Interface mutations in a minibinder against an Actinomycetes DUF427 domain-containing protein

Starting design: HHHHHREERIVYYLFDQLEDVQEKFQQMMANNAGVEEYIKLIKLIEYLIKENERLLRRYNDYRIRMILRRLYRVLRKAERQLRRRRRRRPQ

Target, the DUF427 domain-containing protein: MDALRSHRHVRIELDDVLLAETECPVLLFETGLPTRYYIDRTDIDFSHLKPSPTQTICPYKGITSGYWSVEIGERLHPDLAWTYRHPTISVVEIAGMVAFYNEKLDIYVDQALLSRPSTHFG

Modelled complex:
């Protein structure tokens, strides 16, 4: 498991609505998972994000400190984003940043739309 | 040991302060805040940067360096917004 600071341009959309855009993501590479793009909170449009009480535990990253659903118009997409405020030391670079499920929304890296991966998350 | 436990508490509080500032910035963006609000936020961020720099010299903790990078990022964003708001002024 490896967390890398990057200067790639990352844009995250759902239903053609911009949720986040950054030029300094942290890329998290985990065996058996798609690359997750962690985004600084100041690069996220929280007006579409609704706090959720969901919490998950990863033995390698720690306990999530927050989850958000995404609301667009009258549609609510449950639990699409998460954060680790105090992750394990091995991935401290992601602390307080927000990641989105690649499986359930559109991620553009350097303007190229990524294929949505197939995982048990979605 | 008290020193190690105190260091962990300090790092947690510094993350809290960073998140409070990031949230305040987001609220100000959403509410189209004015010049005076951005000046106040910038002064708070500058104070937090100095506090984090002092604590980094004492503890040399990687998490404090990371918090500093993020404080500088929100500072730059707030300064851009302050400049943008000043250019909007008539006269």
């Amino acid at each position: 498991m490896d967390a890398l600071r990057s200067h790639r341009h990352v844009r995250i959309e759902l239903d053609d609505v911009l949720l986040a855009e950054t030029e300094c993501p942290v890329l998290l590479f985990e065996t058996g998972l798609p690359t997750r793009y962690y985004i600084d909170r100041t690069d996220i449009d929280f007006s579409h994000l609704k706090p959720s009480p969901t919490q998950t535990i990863c033995p390698y990253k720690g306990i999530t400190s927050g989850y958000w659903s995404v609301e667009i118009g009258e549609r609510l997409h449950p639990d699409l984003a998460w954060t680790y405020r105090h992750p394990t030391i091995s991935v401290v670079e992601i602390a307080g940043m927000v990641a989105f499920y690649n499986e359930k929304l559109d991620i553009y890296v350097d303007q190229a739309l990524l294929s949505r991966p197939s995982t048990h998350f979605g | 040991h008290h020193h190690h436990h105190r260091e962990e508490r300090i790092v947690y509080y510094l993350f809290d302060q960073l998140e409070d500032v990031q949230e305040k910035f987001q609220q100000m963006m959403a509410n189209n805040a004015g010049v005076e609000e951005y000046i106040k936020l910038i002064k708070l961020i500058e104070y937090l940067i100095k506090e984090n720099e002092r604590l980094l010299r004492r503890y040399n903790d990687y998490r404090i360096r990371m918090i500093l990078r993020r404080l500088y990022r929100v500072l730059r964003k707030a300064e851009r917004q302050l400049r943008r708001r000043r250019r909007r002024r008539p006269q």

The starting design rests helices 1 and 3 on a site made mostly of loops. Helix 1 runs past target R85, H86, R41 and T42, while helix 3 reaches from target V92 and E93 to the acidic D40 and D43. All structures and binding outcomes here are computed, and none has been measured. Each mutant is made from, and compared with, the best design so far, called the working design. Residues belong to the binder unless marked as the target's.

(1) F15M/R63L changes a ring lying against target H86 and A95 and an arginine touching target V92. The mutant is predicted to bind far worse and is discarded. It has no reliable modelled position on the target, and neither mutation can be blamed alone.

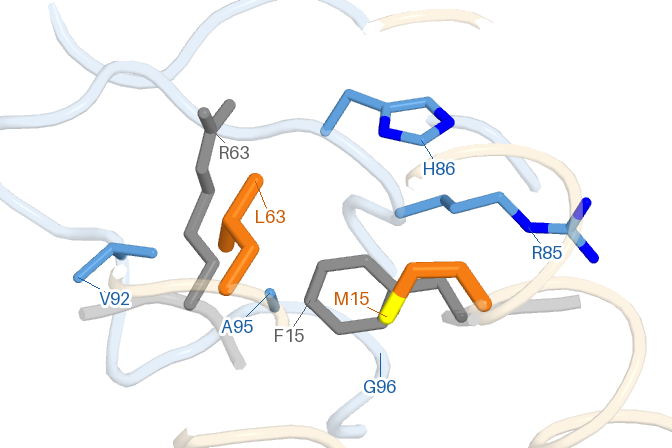
F15M/R63L near target R85, H86, V92 and A95, with old side chains gray, new ones orange and target residues blue. Only one of the repeated predictions is pictured each time, with dashes for its possible hydrogen bonds; the discussion ignores those that don't recur across predictions.

(2) D16W replaces an aspartate salt-bridged to target R85. With it in place, the binder is expected to bind far less well, so D16 stays. No dependable complex emerges, plausibly because tryptophan both removes the charge pairing and adds considerable bulk.

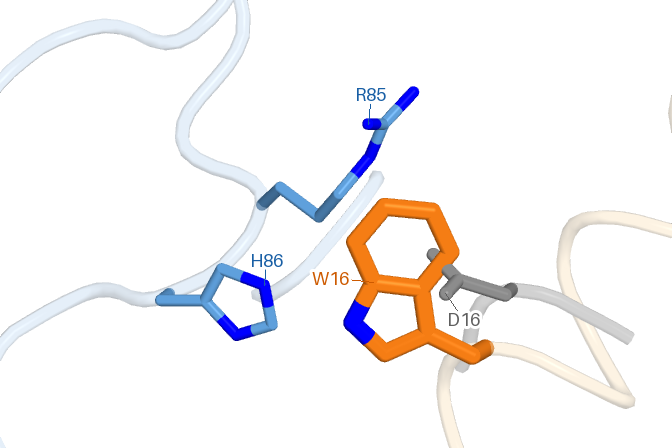
D16W beside target R85 and H86.

(3) R70M/R73L alters R70, which hydrogen-bonds to the backbone of target E93 and A95, and R73, which pairs with target D40 and D43. This mutant is predicted to fall far behind the working design and is dropped. Its placement is uncertain; hydrophobic side chains presumably cannot replace these polar interactions.

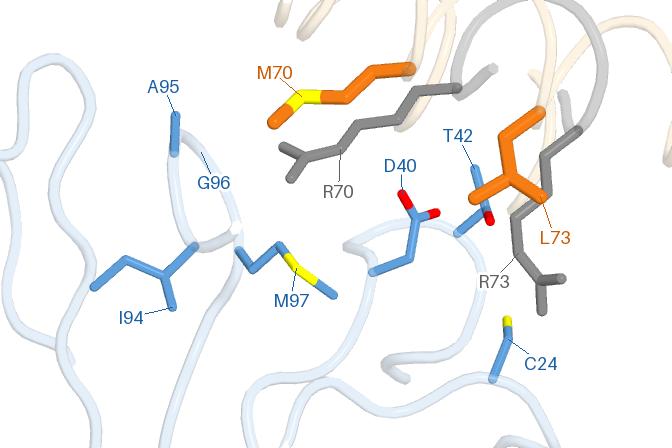
R70M/R73L with target C24, D40, T42, A95 and M97.

(4) K77R exchanges a lysine that bonds to the backbone of target T42 and forms a salt bridge with target D43. Modelled binding appears essentially unaffected, and K77 is retained. Arginine keeps the bridge and also hydrogen-bonds to target T42, although Q26 loses its backbone bonds nearby. Preserving the charge seems sufficient in this background.

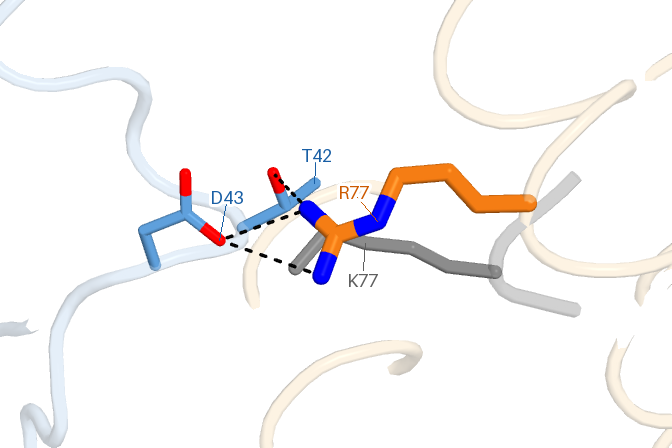
K77R beside target T42 and D43.

(5) F15Y/D16E adds a hydroxyl to the ring against target H86 and A95 and lengthens the acid paired with target R85. Predicted binding is far worse, and the pair is set aside. The mutant cannot be placed with confidence. Both changes are conservative, so space may be tight at one or both positions.

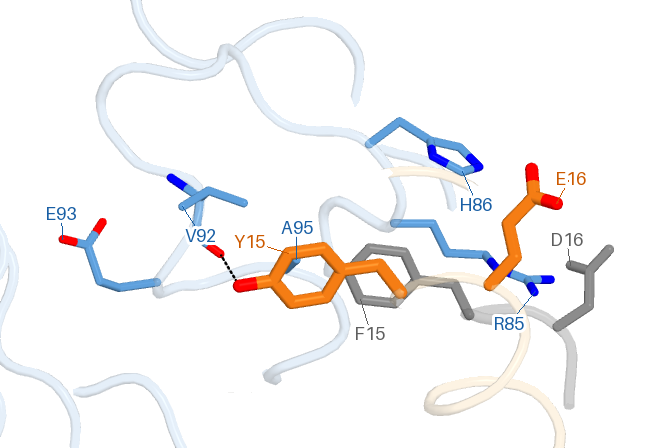
F15Y/D16E near target R85, H86, V92 and A95.

(6) E19V removes a glutamate salt-bridged to target R41 and R85. With valine here, the binder is expected to bind far better, and it becomes the working design. The pose shifts: V19 lies against target R85, A95 and G96, E8 meets target I89, and Y12 hydrogen-bonds to the backbone of target P87 and I89. A compact nonpolar side chain probably lets helix 1 seat more favorably, outweighing the lost salt bridges.

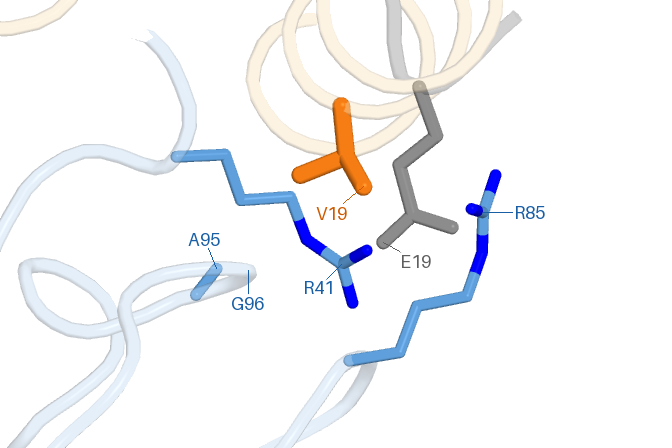
E19V among target R41, R85, A95 and G96.

(7) Y12W/Q26D changes the tyrosine bonded to the backbone of target P87 and I89, and a glutamine that bonds to target R41 and touches target F46. The mutant is predicted to underperform the working design and is not kept. D26 gains a salt bridge with target R41, and W12 spreads over the target's H86–I89 loop and V92 without the backbone bonds. Those bonds may matter more than added surface, though the mutations are not separated.

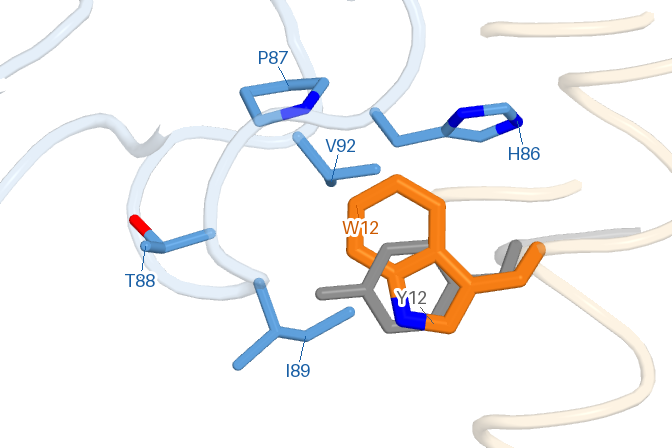
Y12W with target H86, P87, T88, I89 and V92.

(8) Q81Y replaces a helix 3 glutamine that has no persistent target contact. Computed binding appears unchanged, so Q81 stays. The tyrosine makes no lasting contact either, suggesting that this position lies outside the interface.

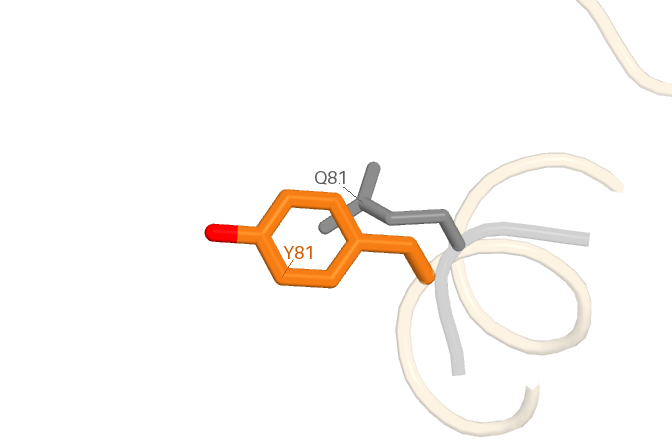
Q81Y, with no target residue near enough to draw.

(9) Y12D/Q26E puts acids in place of the tyrosine on the target's P87–I89 loop and the glutamine by target R41 and F46. The mutant is predicted to bind far worse and is rejected. No convincing pose is found. Aspartate probably lacks both the reach and the nonpolar surface of tyrosine, but E26 may also contribute.

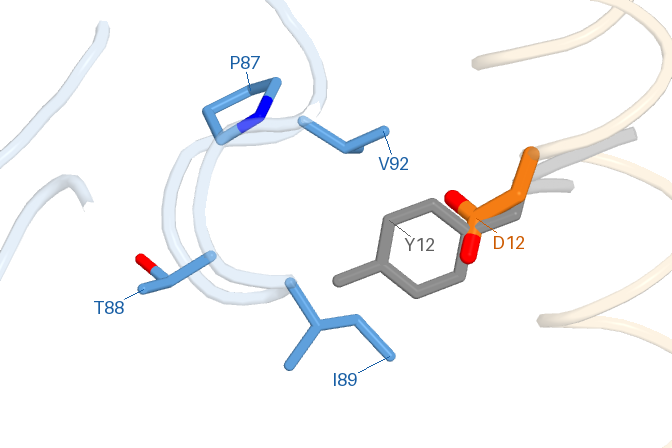
Y12D near target P87, T88, I89 and V92.

(10) F15L/E23D shrinks the ring now touching target V92, E93 and A95, and shortens an acid paired with target R41 and R85. With both in place, the binder is expected to bind better, and they are carried forward. L15 contacts target A95, D23 keeps the bridge to target R41, and Q22 gains contact with target T42. Smaller side chains may suit the shifted helix, although neither earns the credit alone.

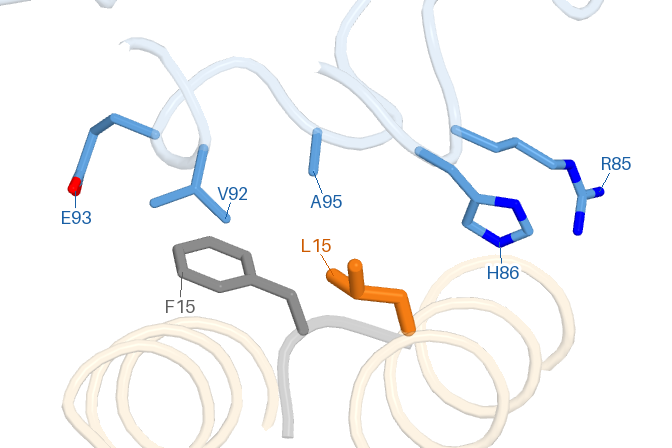
F15L with target R85, H86, V92, E93 and A95.

(11) D23N/R73S neutralizes the partner of target R41 and truncates the arginine that touches target C24, bonds to target T42 and pairs with target D40 and D43. This mutant is predicted to trail the working design by a wide margin and is discarded. Its binding geometry is unresolved. Lost charge pairing, or the gap left by serine, could be responsible.

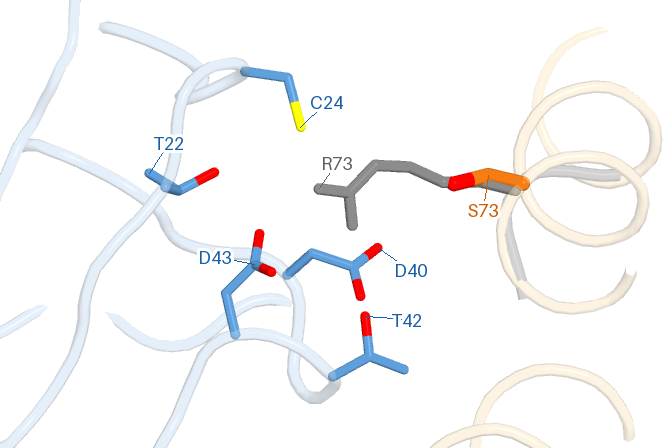
R73S overlaid on the earlier design's pose, with target C24, D40, T42 and D43.

(12) Q26N/R73H shortens a glutamine bonded to the backbone of target R41 and I44, and replaces the arginine paired with target D40 and D43. Modelled binding appears enhanced, making this the working design. N26 keeps the bond to target R41 and touches target F46, while H73 rests against target C24 and D40 and hydrogen-bonds to target D43. Salt bridges at 73 thus seem dispensable if the residue fills the space and still bonds, though the gain belongs to the pair.

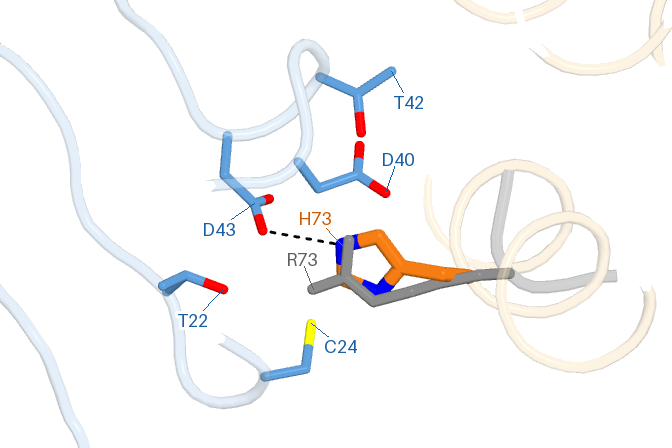
R73H among target C24, D40, T42 and D43.

(13) Y12P/E53K changes the tyrosine that contacts target H86, I89 and V92 and bonds to the loop backbone, plus a helix 2 glutamate with no steady contact. The mutant is predicted to bind worse and is dropped. P12 only grazes target H86, E8 leaves target I89, and K53 stays clear of the target. Losing the tyrosine is the likelier cause, and proline may also disturb the helix.

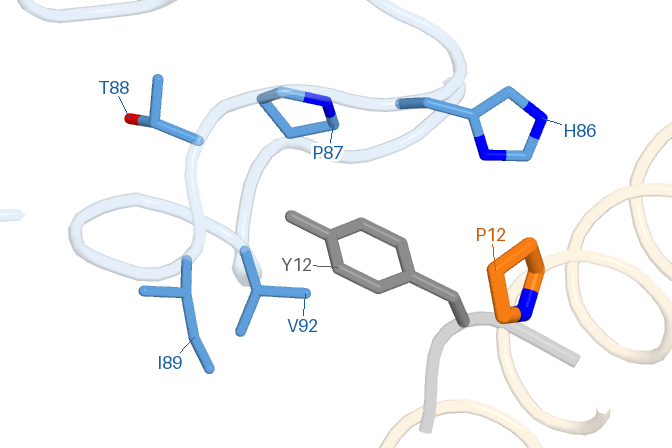
Y12P near target H86, P87, I89 and V92.

(14) M66I replaces the methionine lying against target E93. With isoleucine, the binder is expected to bind far less well, so M66 remains. The complex is not reliably modelled. A shorter side chain branched near the backbone may fit poorly where flexible methionine is accommodated.

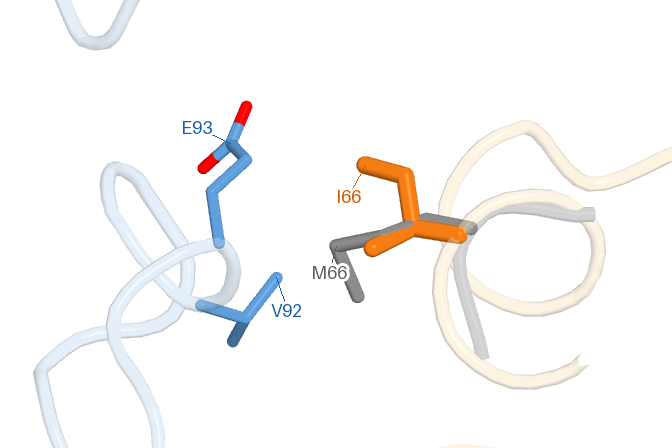
M66I overlaid on the earlier design's pose, with target V92 and E93.

(15) Y12V/K40A removes the ring bonded to the target's P87–I89 loop and a helix 2 lysine without lasting target contact. The mutant is predicted to perform far below the working design and is not adopted. It takes a different pose, with V12 off the target and A40 touching target I57. Losing the tyrosine anchor may release the original arrangement, although K40A could play a part.

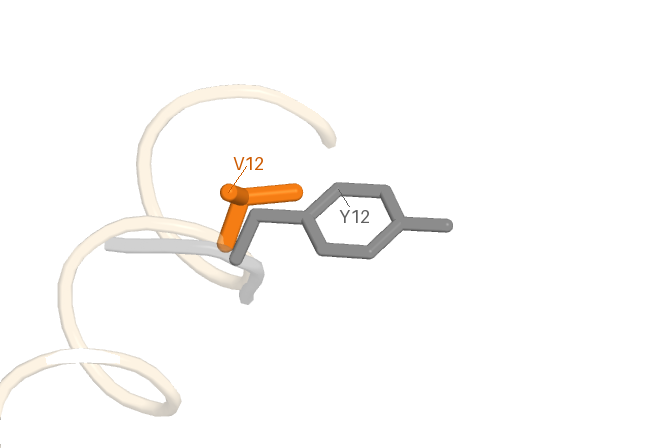
Y12V, with the old binder overlaid on the new pose and no target residue near enough to draw.

(16) D20E/M66L lengthens an acid salt-bridged to target R85 and replaces the methionine against target E93. Computed binding appears diminished, and neither mutation is kept. E20 loses the bridge, and D16 its backbone bond to target R85, whereas L66 touches target R5 and E93. The weakened hold on target R85 is a plausible cause, but a cost from leucine is not excluded.

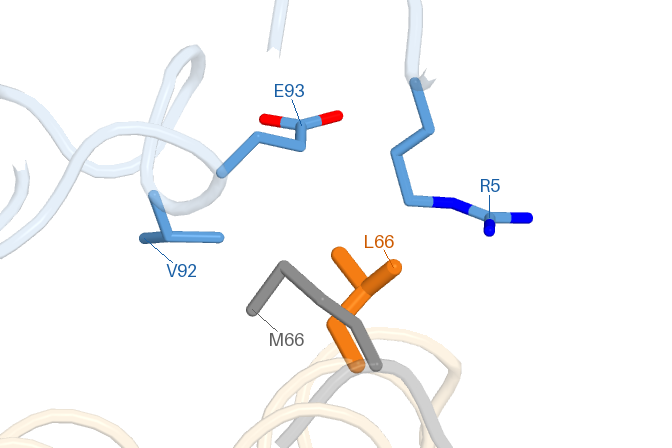
M66L with target R5, V92 and E93.

(17) L15N/Y62L changes the leucine against target V92 and A95 and a tyrosine that just brushes target E93. The mutant is predicted to bind far worse and is discarded. N15 bonds to the backbone of target R85, L62 makes no steady contact, and Y12 loses its loop hydrogen bonds. A polar residue at 15 may misalign helix 1, though Y62L is not tested separately.

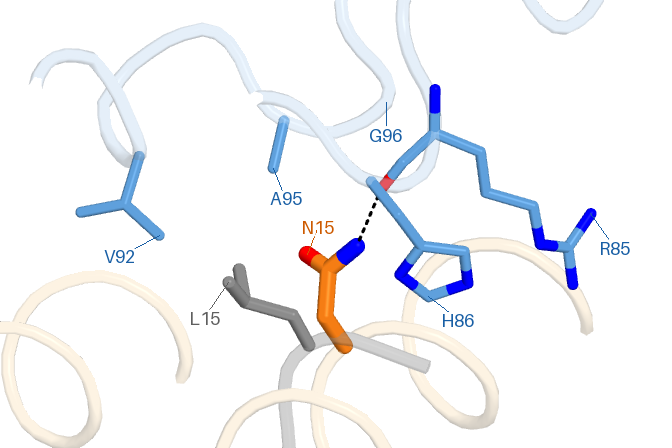
L15N among target R85, H86, V92 and A95.

(18) K77R again replaces the lysine that bonds to the backbone of target T42 and pairs with target D43. In this background the binder is expected to bind far less well, and K77 stays. No trustworthy pose results, and the contacts do not explain the contrast with mutant 4. Tolerance for arginine apparently depends on the mutations adopted since.

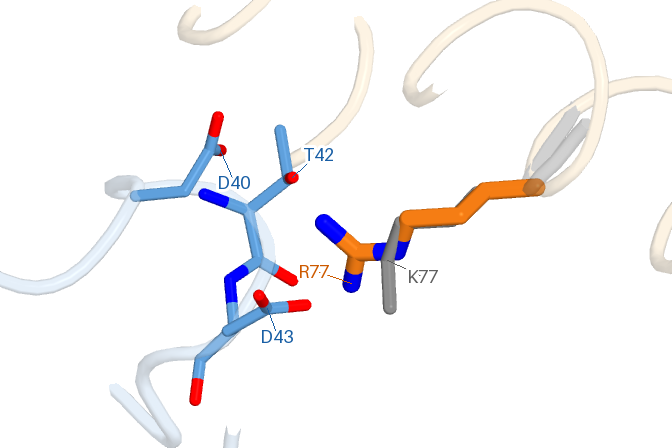
K77R overlaid on the earlier design's pose, with target D40, T42 and D43.

(19) L15M substitutes an unbranched side chain for the leucine touching target V92 and A95. The mutant is predicted to underperform the working design, so L15 is retained. M15 contacts target H86 and A95, while Y12 loses its backbone bonds and E8 its contact with target I89. Leucine's shape, beyond its hydrophobicity, probably helps keep helix 1 aligned with the loop.

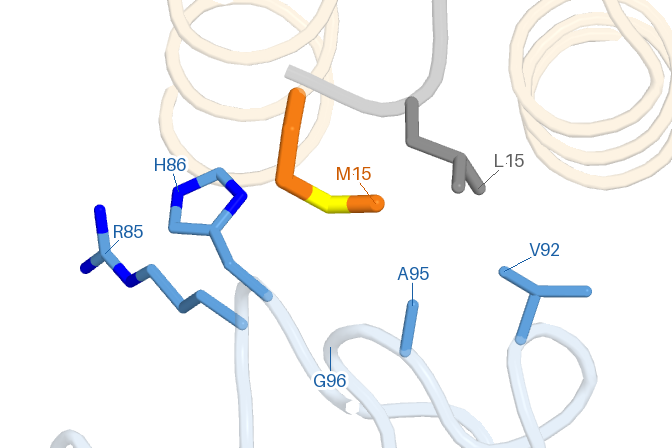
L15M with target R85, H86, V92 and A95.

The best design overall is mutant 12, which carries F15L/E19V/E23D/Q26N/R73H. Its interface is modelled with confidence, and it is predicted to bind far better than the starting design.

Final design: HHHHHREERIVYYLLDQLVDVQDKFNQMMANNAGVEEYIKLIKLIEYLIKENERLLRRYNDYRIRMILRRLYHVLRKAERQLRRRRRRRPQ

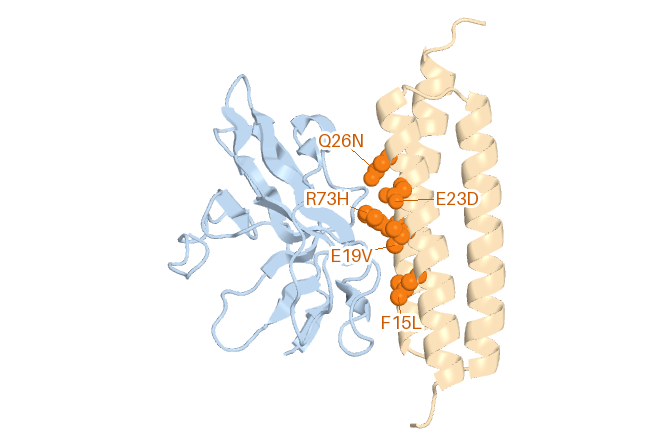
The final complex, with the target pale blue, the binder pale orange and side chains that differ from the start as orange spheres.

On helix 1, the predictions favor tyrosine at 12, bonded to the backbone of target P87 and I89, followed by leucine at 15 against target V92 and A95 and a small nonpolar valine at 19. Aspartates at 16, 20 and 23 complement target R85 and R41, and asparagine at 26 bonds to the backbone of target R41. On helix 3, they favor methionine at 66 against target E93, arginine at 70 reaching the backbone of target A95, and histidine at 73 and lysine at 77 engaging target D43. The preferences at 12, 20, 23, 26, 70 and 73 rest on paired mutations and are less certain.

The predictions argue against glutamate at 19, tryptophan at 16, isoleucine at 66, and, in the final background, methionine at 15 or arginine at 77. Every mutant that replaces Y12 also fares worse. Despite the many charges on this site, the models appear to reward close fit and backbone hydrogen bonds more than the largest possible number of salt bridges.